Changes to a minibinder against a nucleotidyltransferase family protein

The target is a nucleotidyltransferase family protein from an Acidobacteriota bacterium.

Target sequence: MIYGDVFERLEAEGVRYVAVGGVAVVLHGHERHVNDLDIVVDPAPAEARRAQAALMSLGFVPTLPLPLEMLTVLTMLDGAGRTVDVFARYHVPFGELWSASERVRAGEGLVRVCSIEHLIRVKRLVTRPDDPKDIEALLAIERARASNKAREADEAGGAKF

Starting binder sequence: SKEEIIKEFIEIILEEFEGSGKMTKELAKEDYPVMLDKIDEDPELLDKVRDYVKMMKELKKKQ

Predicted structure:
Amino acid sequence: MIYGDVFERLEAEGVRYVAVGGVAVVLHGHERHVNDLDIVVDPAPAEARRAQAALMSLGFVPTLPLPLEMLTVLTMLDGAGRTVDVFARYHVPFGELWSASERVRAGEGLVRVCSIEHLIRVKRLVTRPDDPKDIEALLAIERARASNKAREADEAGGAKF
Amino acid sequence: SKEEIIKEFIEIILEEFEGSGKMTKELAKEDYPVMLDKIDEDPELLDKVRDYVKMMKELKKKQ
């Protein structure tokens, strides 16, 4: 929600990104407080430069005087108290992360969001205080989605009494 | 010294992000060859890395 302009700008500039971390959990349907946006981008130098430039065009400034292309992660801040952590390298390689990502509606736009499987995998690697509840919620969302898909398949195939 | 400055930088970044789960020692090890290659291509980046390391050491002294 409060990062809607970031997602819109990245899409407008043709930057491939995947939202991860707490915002991704919220976008899948587990409402909780989140402060920062975490995104993973293509680590190729030209793509990393395009991602950083897109954020700079919105008024985000890097916290390090170094280009994203030489870093694992670069924190960027704007003058409104917003924080974006941009990962050029991540716990899941970008190609795999991208291939499994989902587009999720957030307001009037779509956001590319890390799969539940990858979110859980990463949270199990480095457990934080919110992670056990996040994992529980993500598993519940996954179960609800599977139940709805099974019901829809039954309806499409002709339900039996 | 170049190698030492890069290693110090990576340790600082690891300390900043490891507690949040955004960085691990495994990912941090990958930074070294990438940074070395980029500094070889653009030596001015070494000065920026050195200045950052110096700044962070000074900030730690105030704590």
């Amino acid at each position: 929600m409060i990062y809607g302009d970031v997602f819109e700008r990245l899409e407008a500039e043709g930057v491939r990104y995947v939202a991860v971390g707490g915002v991704a959990v919220v976008l899948h349907g587990h409402e909780r407080h989140v402060n920062d946006l975490d995104i993973v981008v293509d680590p190729a130098p030209a793509e990393a430069r395009r991602a950083q430039a897109a954020l700079m065009s919105l008024g985000f400034v890097p916290t390090l005087p170094l280009p994203l292309e030489m870093l694992t992660v670069l924190t960027m801040l704007d003058g409104a108290g917003r924080t974006v952590d941009v990962f050029a390298r991540y716990h899941v390689p970008f190609g795999e992360l991208w291939s499994a990502s989902e587009r999720v509606r957030a307001g009037e736009g779509l956001v590319r969001v890390c799969s539940i499987e990858h979110l859980i995998r990463v949270k199990r690697l480095v457990t934080r205080p919110d992670d056990p509840k996040d994992i529980e919620a993500l598993l519940a969302i996954e179960r609800a989605r599977a139940s709805n898909k099974a019901r829809e398949a039954d309806e499409a195939g002709g339900a039996k009494f | 010294s170049k190698e030492e400055i890069i290693k110090e930088f990576i340790e600082i970044i690891l300390e900043e992000f490891e507690g949040s789960g955004k960085m691990t020692k495994e990912l941090a090890k990958e930074d070294y060859p990438v940074m070395l290659d980029k500094i070889d291509e653009d030596p001015e980046l070494l000065d920026k890395v050195r200045d950052y390391v110096k700044m962070m050491k000074e900030l730690k002294k105030k704590q």

Every structure and binding outcome here was predicted from models of the target and binder together, and none was measured.

1. With M23L, predicted binding was stronger than for the starting design. The binder's loop residue Met23 had rested against target Thr72, whereas leucine only brushed Thr72, Val73 and His91. Next door, binder Lys22 gave up its packing with target Asp85 and Phe87 but gained contact with Asp38 and a backbone hydrogen bond to His91. The benefit may therefore have come from how the loop settled. This design became the reference.

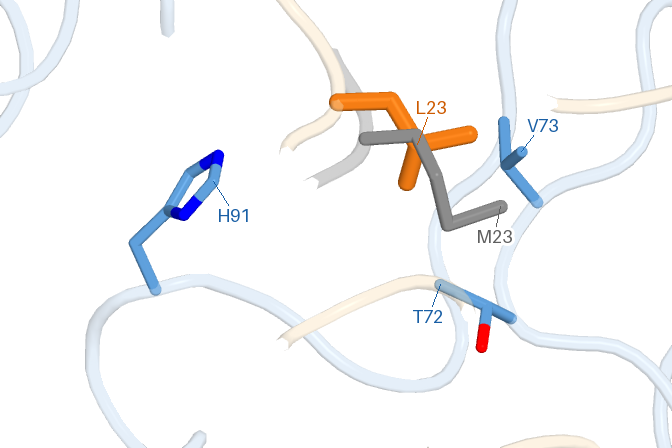
M23L beside target Thr72, Val73 and His91, with the old side chain in gray, the new one in orange and target residues in blue. In every panel, a dashed line is a polar contact in that particular model; only those that persist from model to model count as bonds in the text.

2. E16I and F17Y, both in helix 1, were together predicted to stabilize the complex greatly. Phe17 had lain against target Val73 and Asp85. Tyrosine kept the Val73 contact and reached Thr75, hydrogen bonding to both its side chain and its backbone, as an aromatic ring tipped with a hydroxyl is well suited to do. Glu16 had made no lasting contact, and isoleucine just grazed target Leu64. The tyrosine looked the likelier contributor, but the changes were not separated. Both entered the reference.

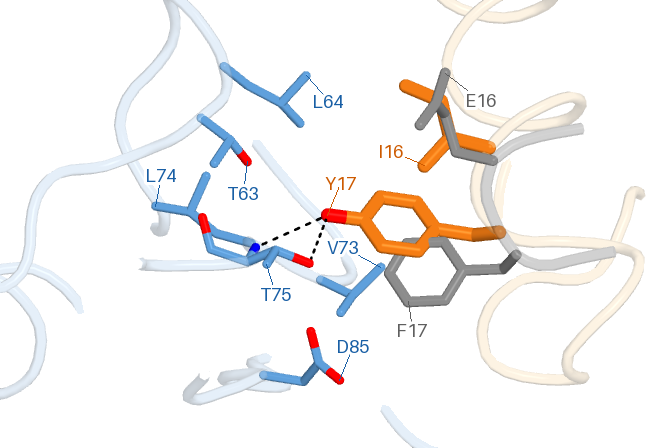
F17Y and E16I with target Leu64, Val73, Thr75 and Asp85.

3. G19P was predicted to be neutral. Neither glycine nor proline at this loop position held a contact with the target, and the loop apparently tolerated the stiffer residue. Binder Lys38 lost its salt bridge to target Glu69 at no evident cost. The reference was unchanged.

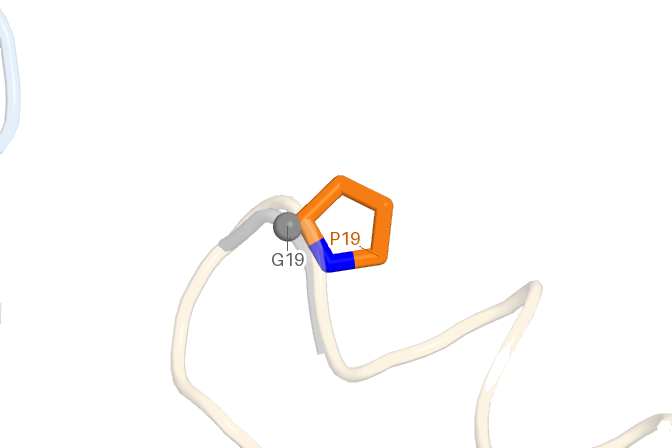
G19P, with no target residue close enough to be drawn.

4. The variant with S20W, K22W and M35D was predicted to bind much more weakly, and its pose shifted. In the loop, Lys22 had formed salt bridges with target Asp36 and Asp85 and lain against Phe87. Trp22 met Val126 instead, while Trp20, replacing a serine that hardly reached the target, moved against Val73, Asp85 and Phe87. In helix 2, Met35 had covered target Leu66 and Met70, but aspartate scarcely met Met70. Removing a positive charge from an acidic patch and putting a negative one by a hydrophobic patch could both have hurt. The changes were dropped.

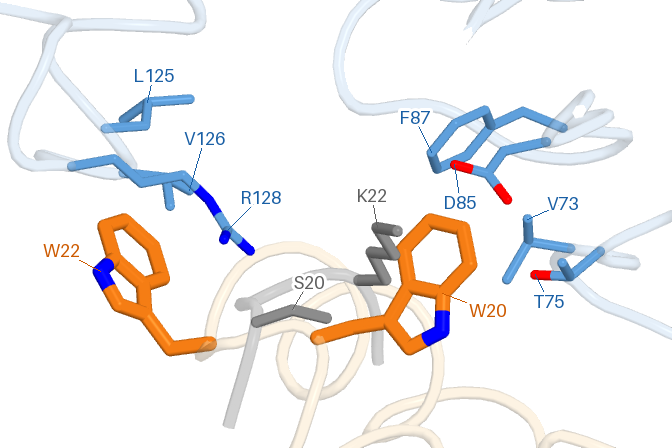
K22W and S20W near target Val73, Asp85, Phe87, Val126 and Arg128, with the old binder laid onto the new pose.

5. I13Q left predicted binding about the same. Ile13 in helix 1 had packed against target Leu64, and glutamine made only glancing contact there. Binder Lys22 gained a salt bridge to target Asp38, and Leu27 reached Tyr90. Either these gains compensated or the isoleucine had contributed little. The reference stood.

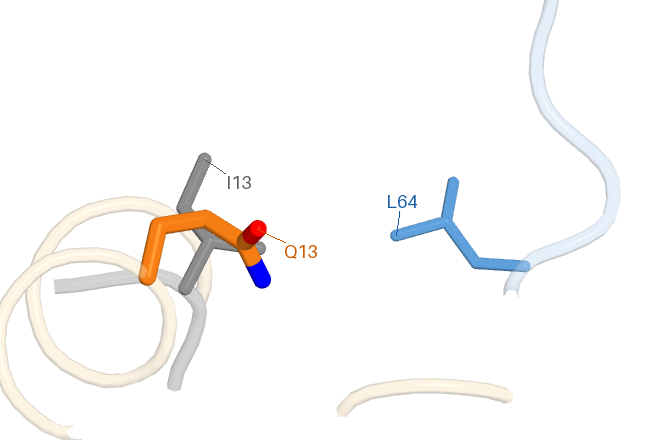
I13Q beside target Leu64.

6. D31L was predicted to be strongly deleterious. Asp31 in helix 2 had contacted target Leu71, hydrogen bonded to the side chain and backbone of Thr72, and formed a salt bridge with Arg89. A leucine side chain can make none of those polar interactions, which may have mattered in this particular sequence. The variant could not be placed reliably on the target, so its contacts offered no explanation. It was set aside.

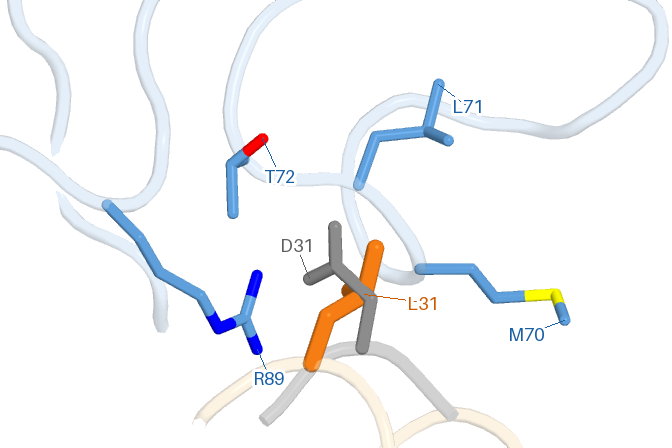
D31L with target Met70, Leu71, Thr72 and Arg89.

7. Combining D31N, K38N and K48W was expected to hurt considerably. Asn31 hydrogen bonded to target Arg89 and the backbone of Met70 and Leu71, but lacked the aspartate's salt bridge and its bonds to Thr72. Further along helix 2, Asn38 kept the lysine's contact with target Met70 without the salt bridge to Glu69. In helix 3, Trp48 leaned on target Pro65, which lysine had only skimmed. Binder Phe9 also came away from Leu64 and Pro65. No single change could be blamed, and none was kept.

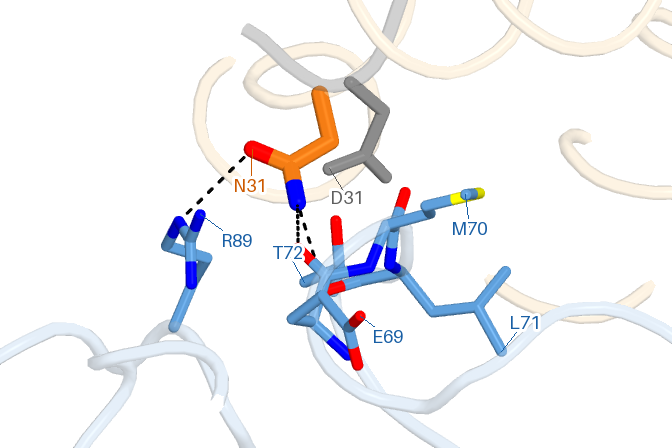
D31N with target Met70, Leu71, Thr72 and Arg89.

8. Predicted binding was far weaker with I16Y. Isoleucine had sat at the edge of target Leu64, and tyrosine made an equally faint contact with Thr75. The large ring may have fitted poorly on this side of helix 1, but the contacts did not explain so large a drop. The reference retained Ile16.

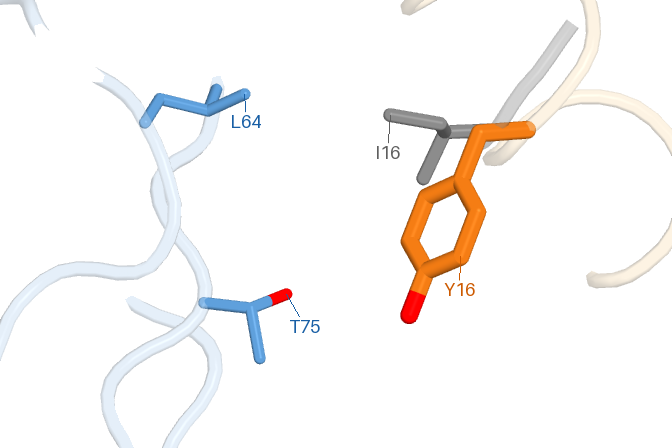
I16Y with target Leu64 and Thr75.

9. S20P with K38Y was predicted to destabilize the complex severely. Ser20 had lightly touched target Val126 and Arg128, and proline made a backbone hydrogen bond to Arg128. Tyr38 stayed against target Met70 but lost the salt bridge to Glu69, a loss that had been harmless in step 3. Binder Gly21 lost its backbone hydrogen bond to target His91, and Lys22 left Phe87, so proline may have reshaped the loop unfavorably. The pair was discarded.

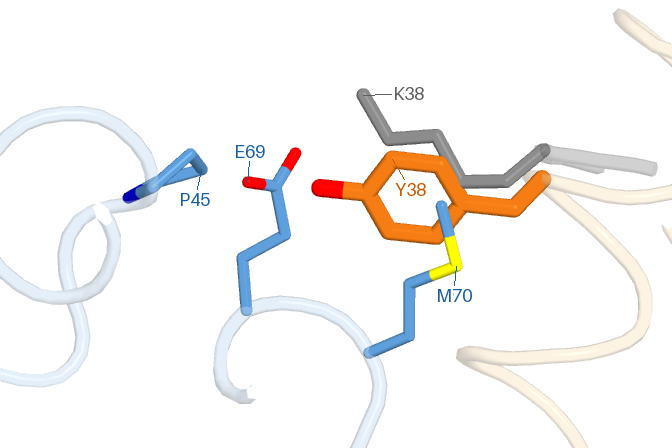
K38Y with target Pro45, Glu69 and Met70.

10. For Y17V with D31Q, predicted binding fell steeply. Valine was too short to reproduce the tyrosine's interactions with target Thr75 and kept only a trace of contact with Val73. Gln31 still lay against target Leu71 and Thr72, but without the aspartate's hydrogen bonds or salt bridge. The result fitted an important role for Tyr17, although both positions lost polar contacts at once. The reference stayed as it was.

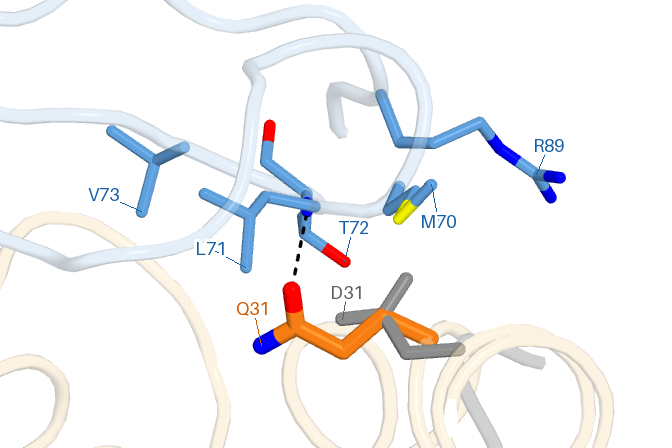
D31Q with target Leu71, Thr72, Val73 and Arg89.

11. S20P paired with V49I was predicted to bind much more weakly. In helix 3, isoleucine contacted target Leu66 as valine had, though binder Leu45 lost its contact there. Pro20 again made a backbone hydrogen bond to target Arg128, and again binder Gly21 parted from His91 and Phe9 from Leu64. The repeated pattern cast suspicion on the proline, without isolating it. Neither change was adopted.

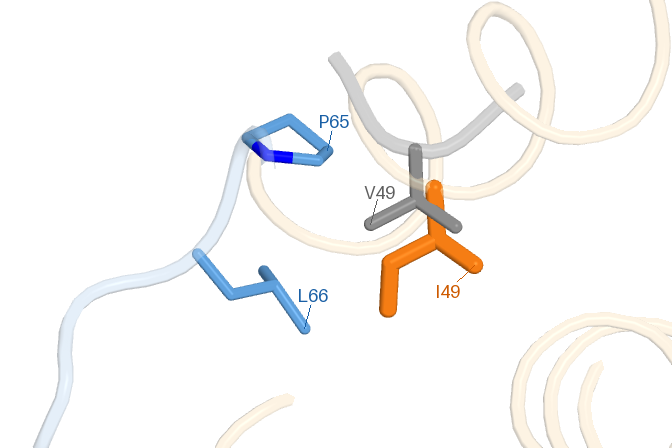
V49I beside target Pro65 and Leu66.

12. D31Q, K38I and V49A together were predicted to be neutral, although the pose shifted. Gln31 hydrogen bonded to target Thr72 and lay against Arg89 with no salt bridge. Ile38 preserved the contact with target Met70, while Ala49 left Leu66 and just reached Met70. Binder Phe9 moved from target Leu64, Pro65 and Leu71 to Met70, and Ile13 met Leu71. The hydrophobic surfaces seemed to have found a comparable fit, and Asp31 was evidently replaceable in this setting. The reference was not replaced.

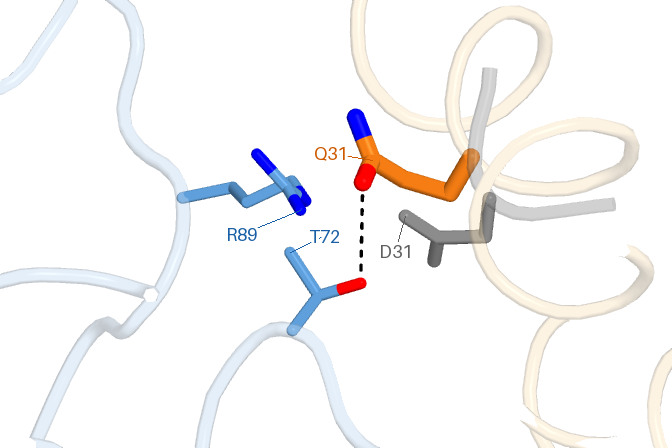
D31Q with target Thr72 and Arg89, the old binder laid onto the new pose.

13. I13Q, D31L and P33D in combination were predicted to be beneficial. Leu31 rested against target Leu71 and Thr72, giving up the aspartate's polar bonds. Gln13 loosened the contact with target Leu64, and position 33 made no lasting contact as either residue. Binder Lys22 added a salt bridge to target Asp38, and Leu27 settled against Tyr90 and His91. Alone, I13Q had been predicted to be neutral and D31L strongly deleterious, so the effect of leucine depended on its background. Removing a proline from helix 2 may have helped the helix present it, but P33D was not tested alone. All three changes passed into the reference.

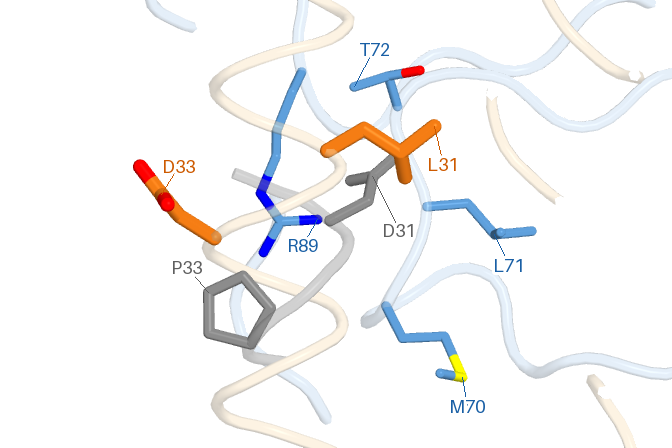
D31L and P33D, with target Met70, Leu71, Thr72 and Arg89.

14. K22F and L23Q were expected to hurt badly, and the binder shifted on the target. Lys22 had paired with target Asp36, Asp38 and Asp85 and lain against Phe87, whereas phenylalanine found no stable partner. Gln23 exchanged leucine's slight contact with target Thr72 for a slight one with His91. Binder Tyr17 also lost its hold on Val73 and Thr75. As in step 4, an aromatic ring seemed a poor substitute for a positive charge among carboxylates. Both changes were rejected.

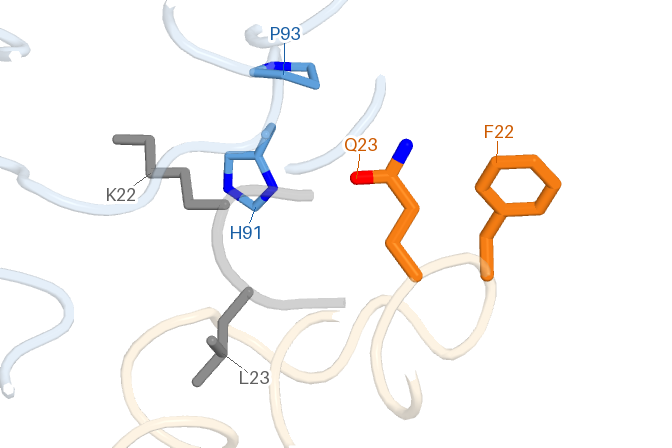
K22F and L23Q near target His91 and Pro93, with the old binder laid onto the new pose.

15. E58A made no appreciable difference to predicted binding. This helix 3 position did not engage the target as glutamate or alanine, which probably explained the tolerance. The reference kept Glu58.

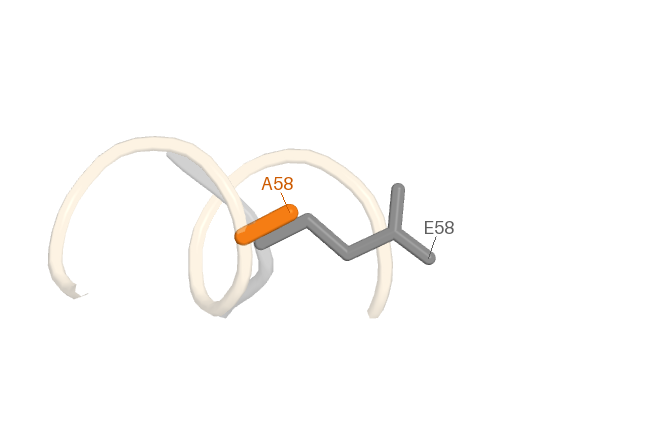
E58A, with no target residue near enough to be drawn.

16. K22V, L31I and V49A were predicted to destabilize the complex greatly. Valine removed the charge facing target Asp36, Asp38 and Asp85, isoleucine altered the shape presented to Leu71 and Thr72, and alanine shortened the side chain against Leu66. No reliable bound arrangement emerged, so the new contacts were unknown. V49A had been part of the neutral variant in step 12, making the other changes likelier suspects. The reference was retained.

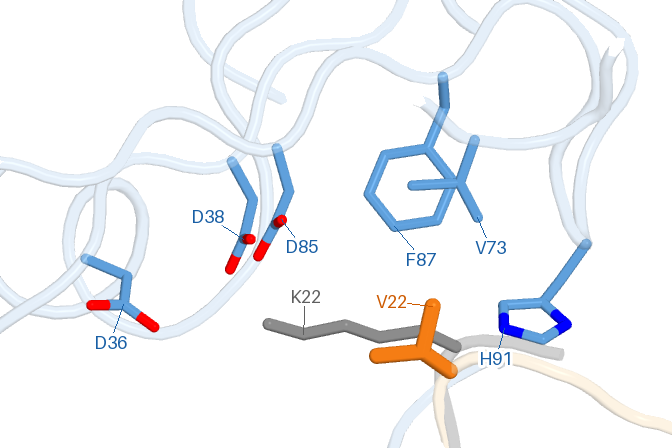
K22V near target Asp36, Asp38, Asp85 and Phe87, with the variant laid onto the earlier design's pose.

17. With D42E, predicted binding was essentially unchanged. The loop aspartate had made no persistent contact, and the longer glutamate brought its negative charge near target Glu69. Binder Lys38 regained a salt bridge to Glu69 but also approached the positive target Arg49. These attractions and repulsions may have roughly cancelled. The change was not carried forward.

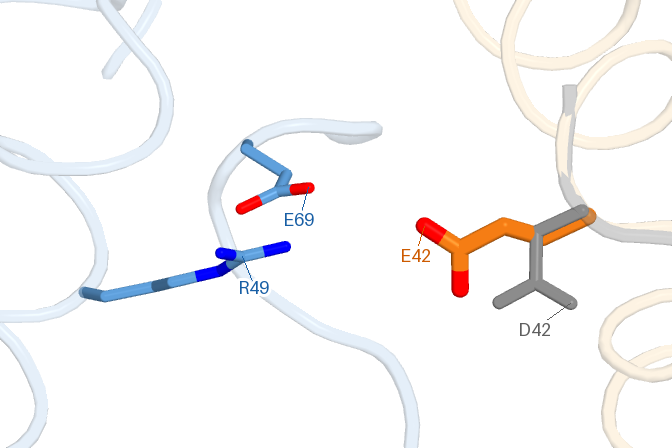
D42E with target Arg49 and Glu69.

18. The variant carrying E30M, V34G and Y52M was predicted to bind far more weakly. In helix 2, Met30 kept contact with target Arg89 but lost the glutamate's salt bridge, and Gly34 gave up nearly all of valine's packing against Met70 and Arg89. Glycine also tends to weaken a helix. In helix 3, Met52 met target Pro65 and Leu66, whereas tyrosine had covered Leu64. Any of these could have contributed, and the reference stood.

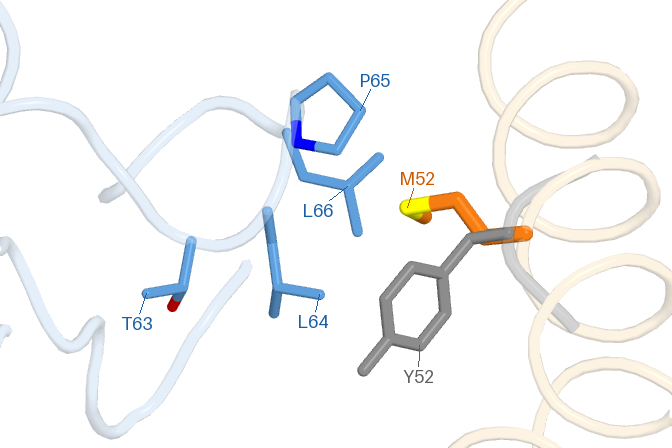
Y52M with target Thr63, Leu64, Pro65 and Leu66.

The best design was that of step 13, carrying I13Q, E16I, F17Y, M23L, D31L and P33D. It was predicted to bind much more tightly than the starting design, with a confidently modeled interface.

Final binder sequence: SKEEIIKEFIEIQLEIYEGSGKLTKELAKELYDVMLDKIDEDPELLDKVRDYVKMMKELKKKQ

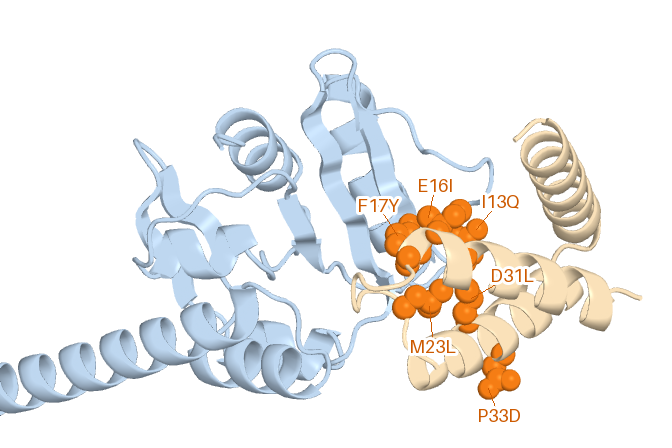
The final complex, with the target in pale blue, the binder in pale orange and the side chains that differ from the start as orange spheres.

Overall, the predictions favored hydrophobic cover for the target loop from Leu64 to Leu71, supplied by binder Phe9, Leu31, Val34, Met35, Ile39, Leu45, Val49 and Tyr52. Around that surface they favored specific polar partners: lysine at binder position 22 for target Asp36, Asp38 and Asp85, tyrosine at 17 for Val73 and Thr75, and glutamate at 30 for Arg89. Binder Leu27 and the Gly21 backbone engaged target His91, and leucine was preferred to methionine at 23. Most of these assignments rested on modeled contacts or combined changes. Position 31 depended on context, with leucine favored only alongside Gln13 and Asp33, while single changes at 13, 19, 42 and 58 were tolerated.

The predictions argued against tyrosine at 16 and, on the evidence of combined changes, against removing the charge at 22, shortening Tyr17, placing proline or tryptophan at 20, or putting glycine at 34 or aspartate at 35 opposite target Met70.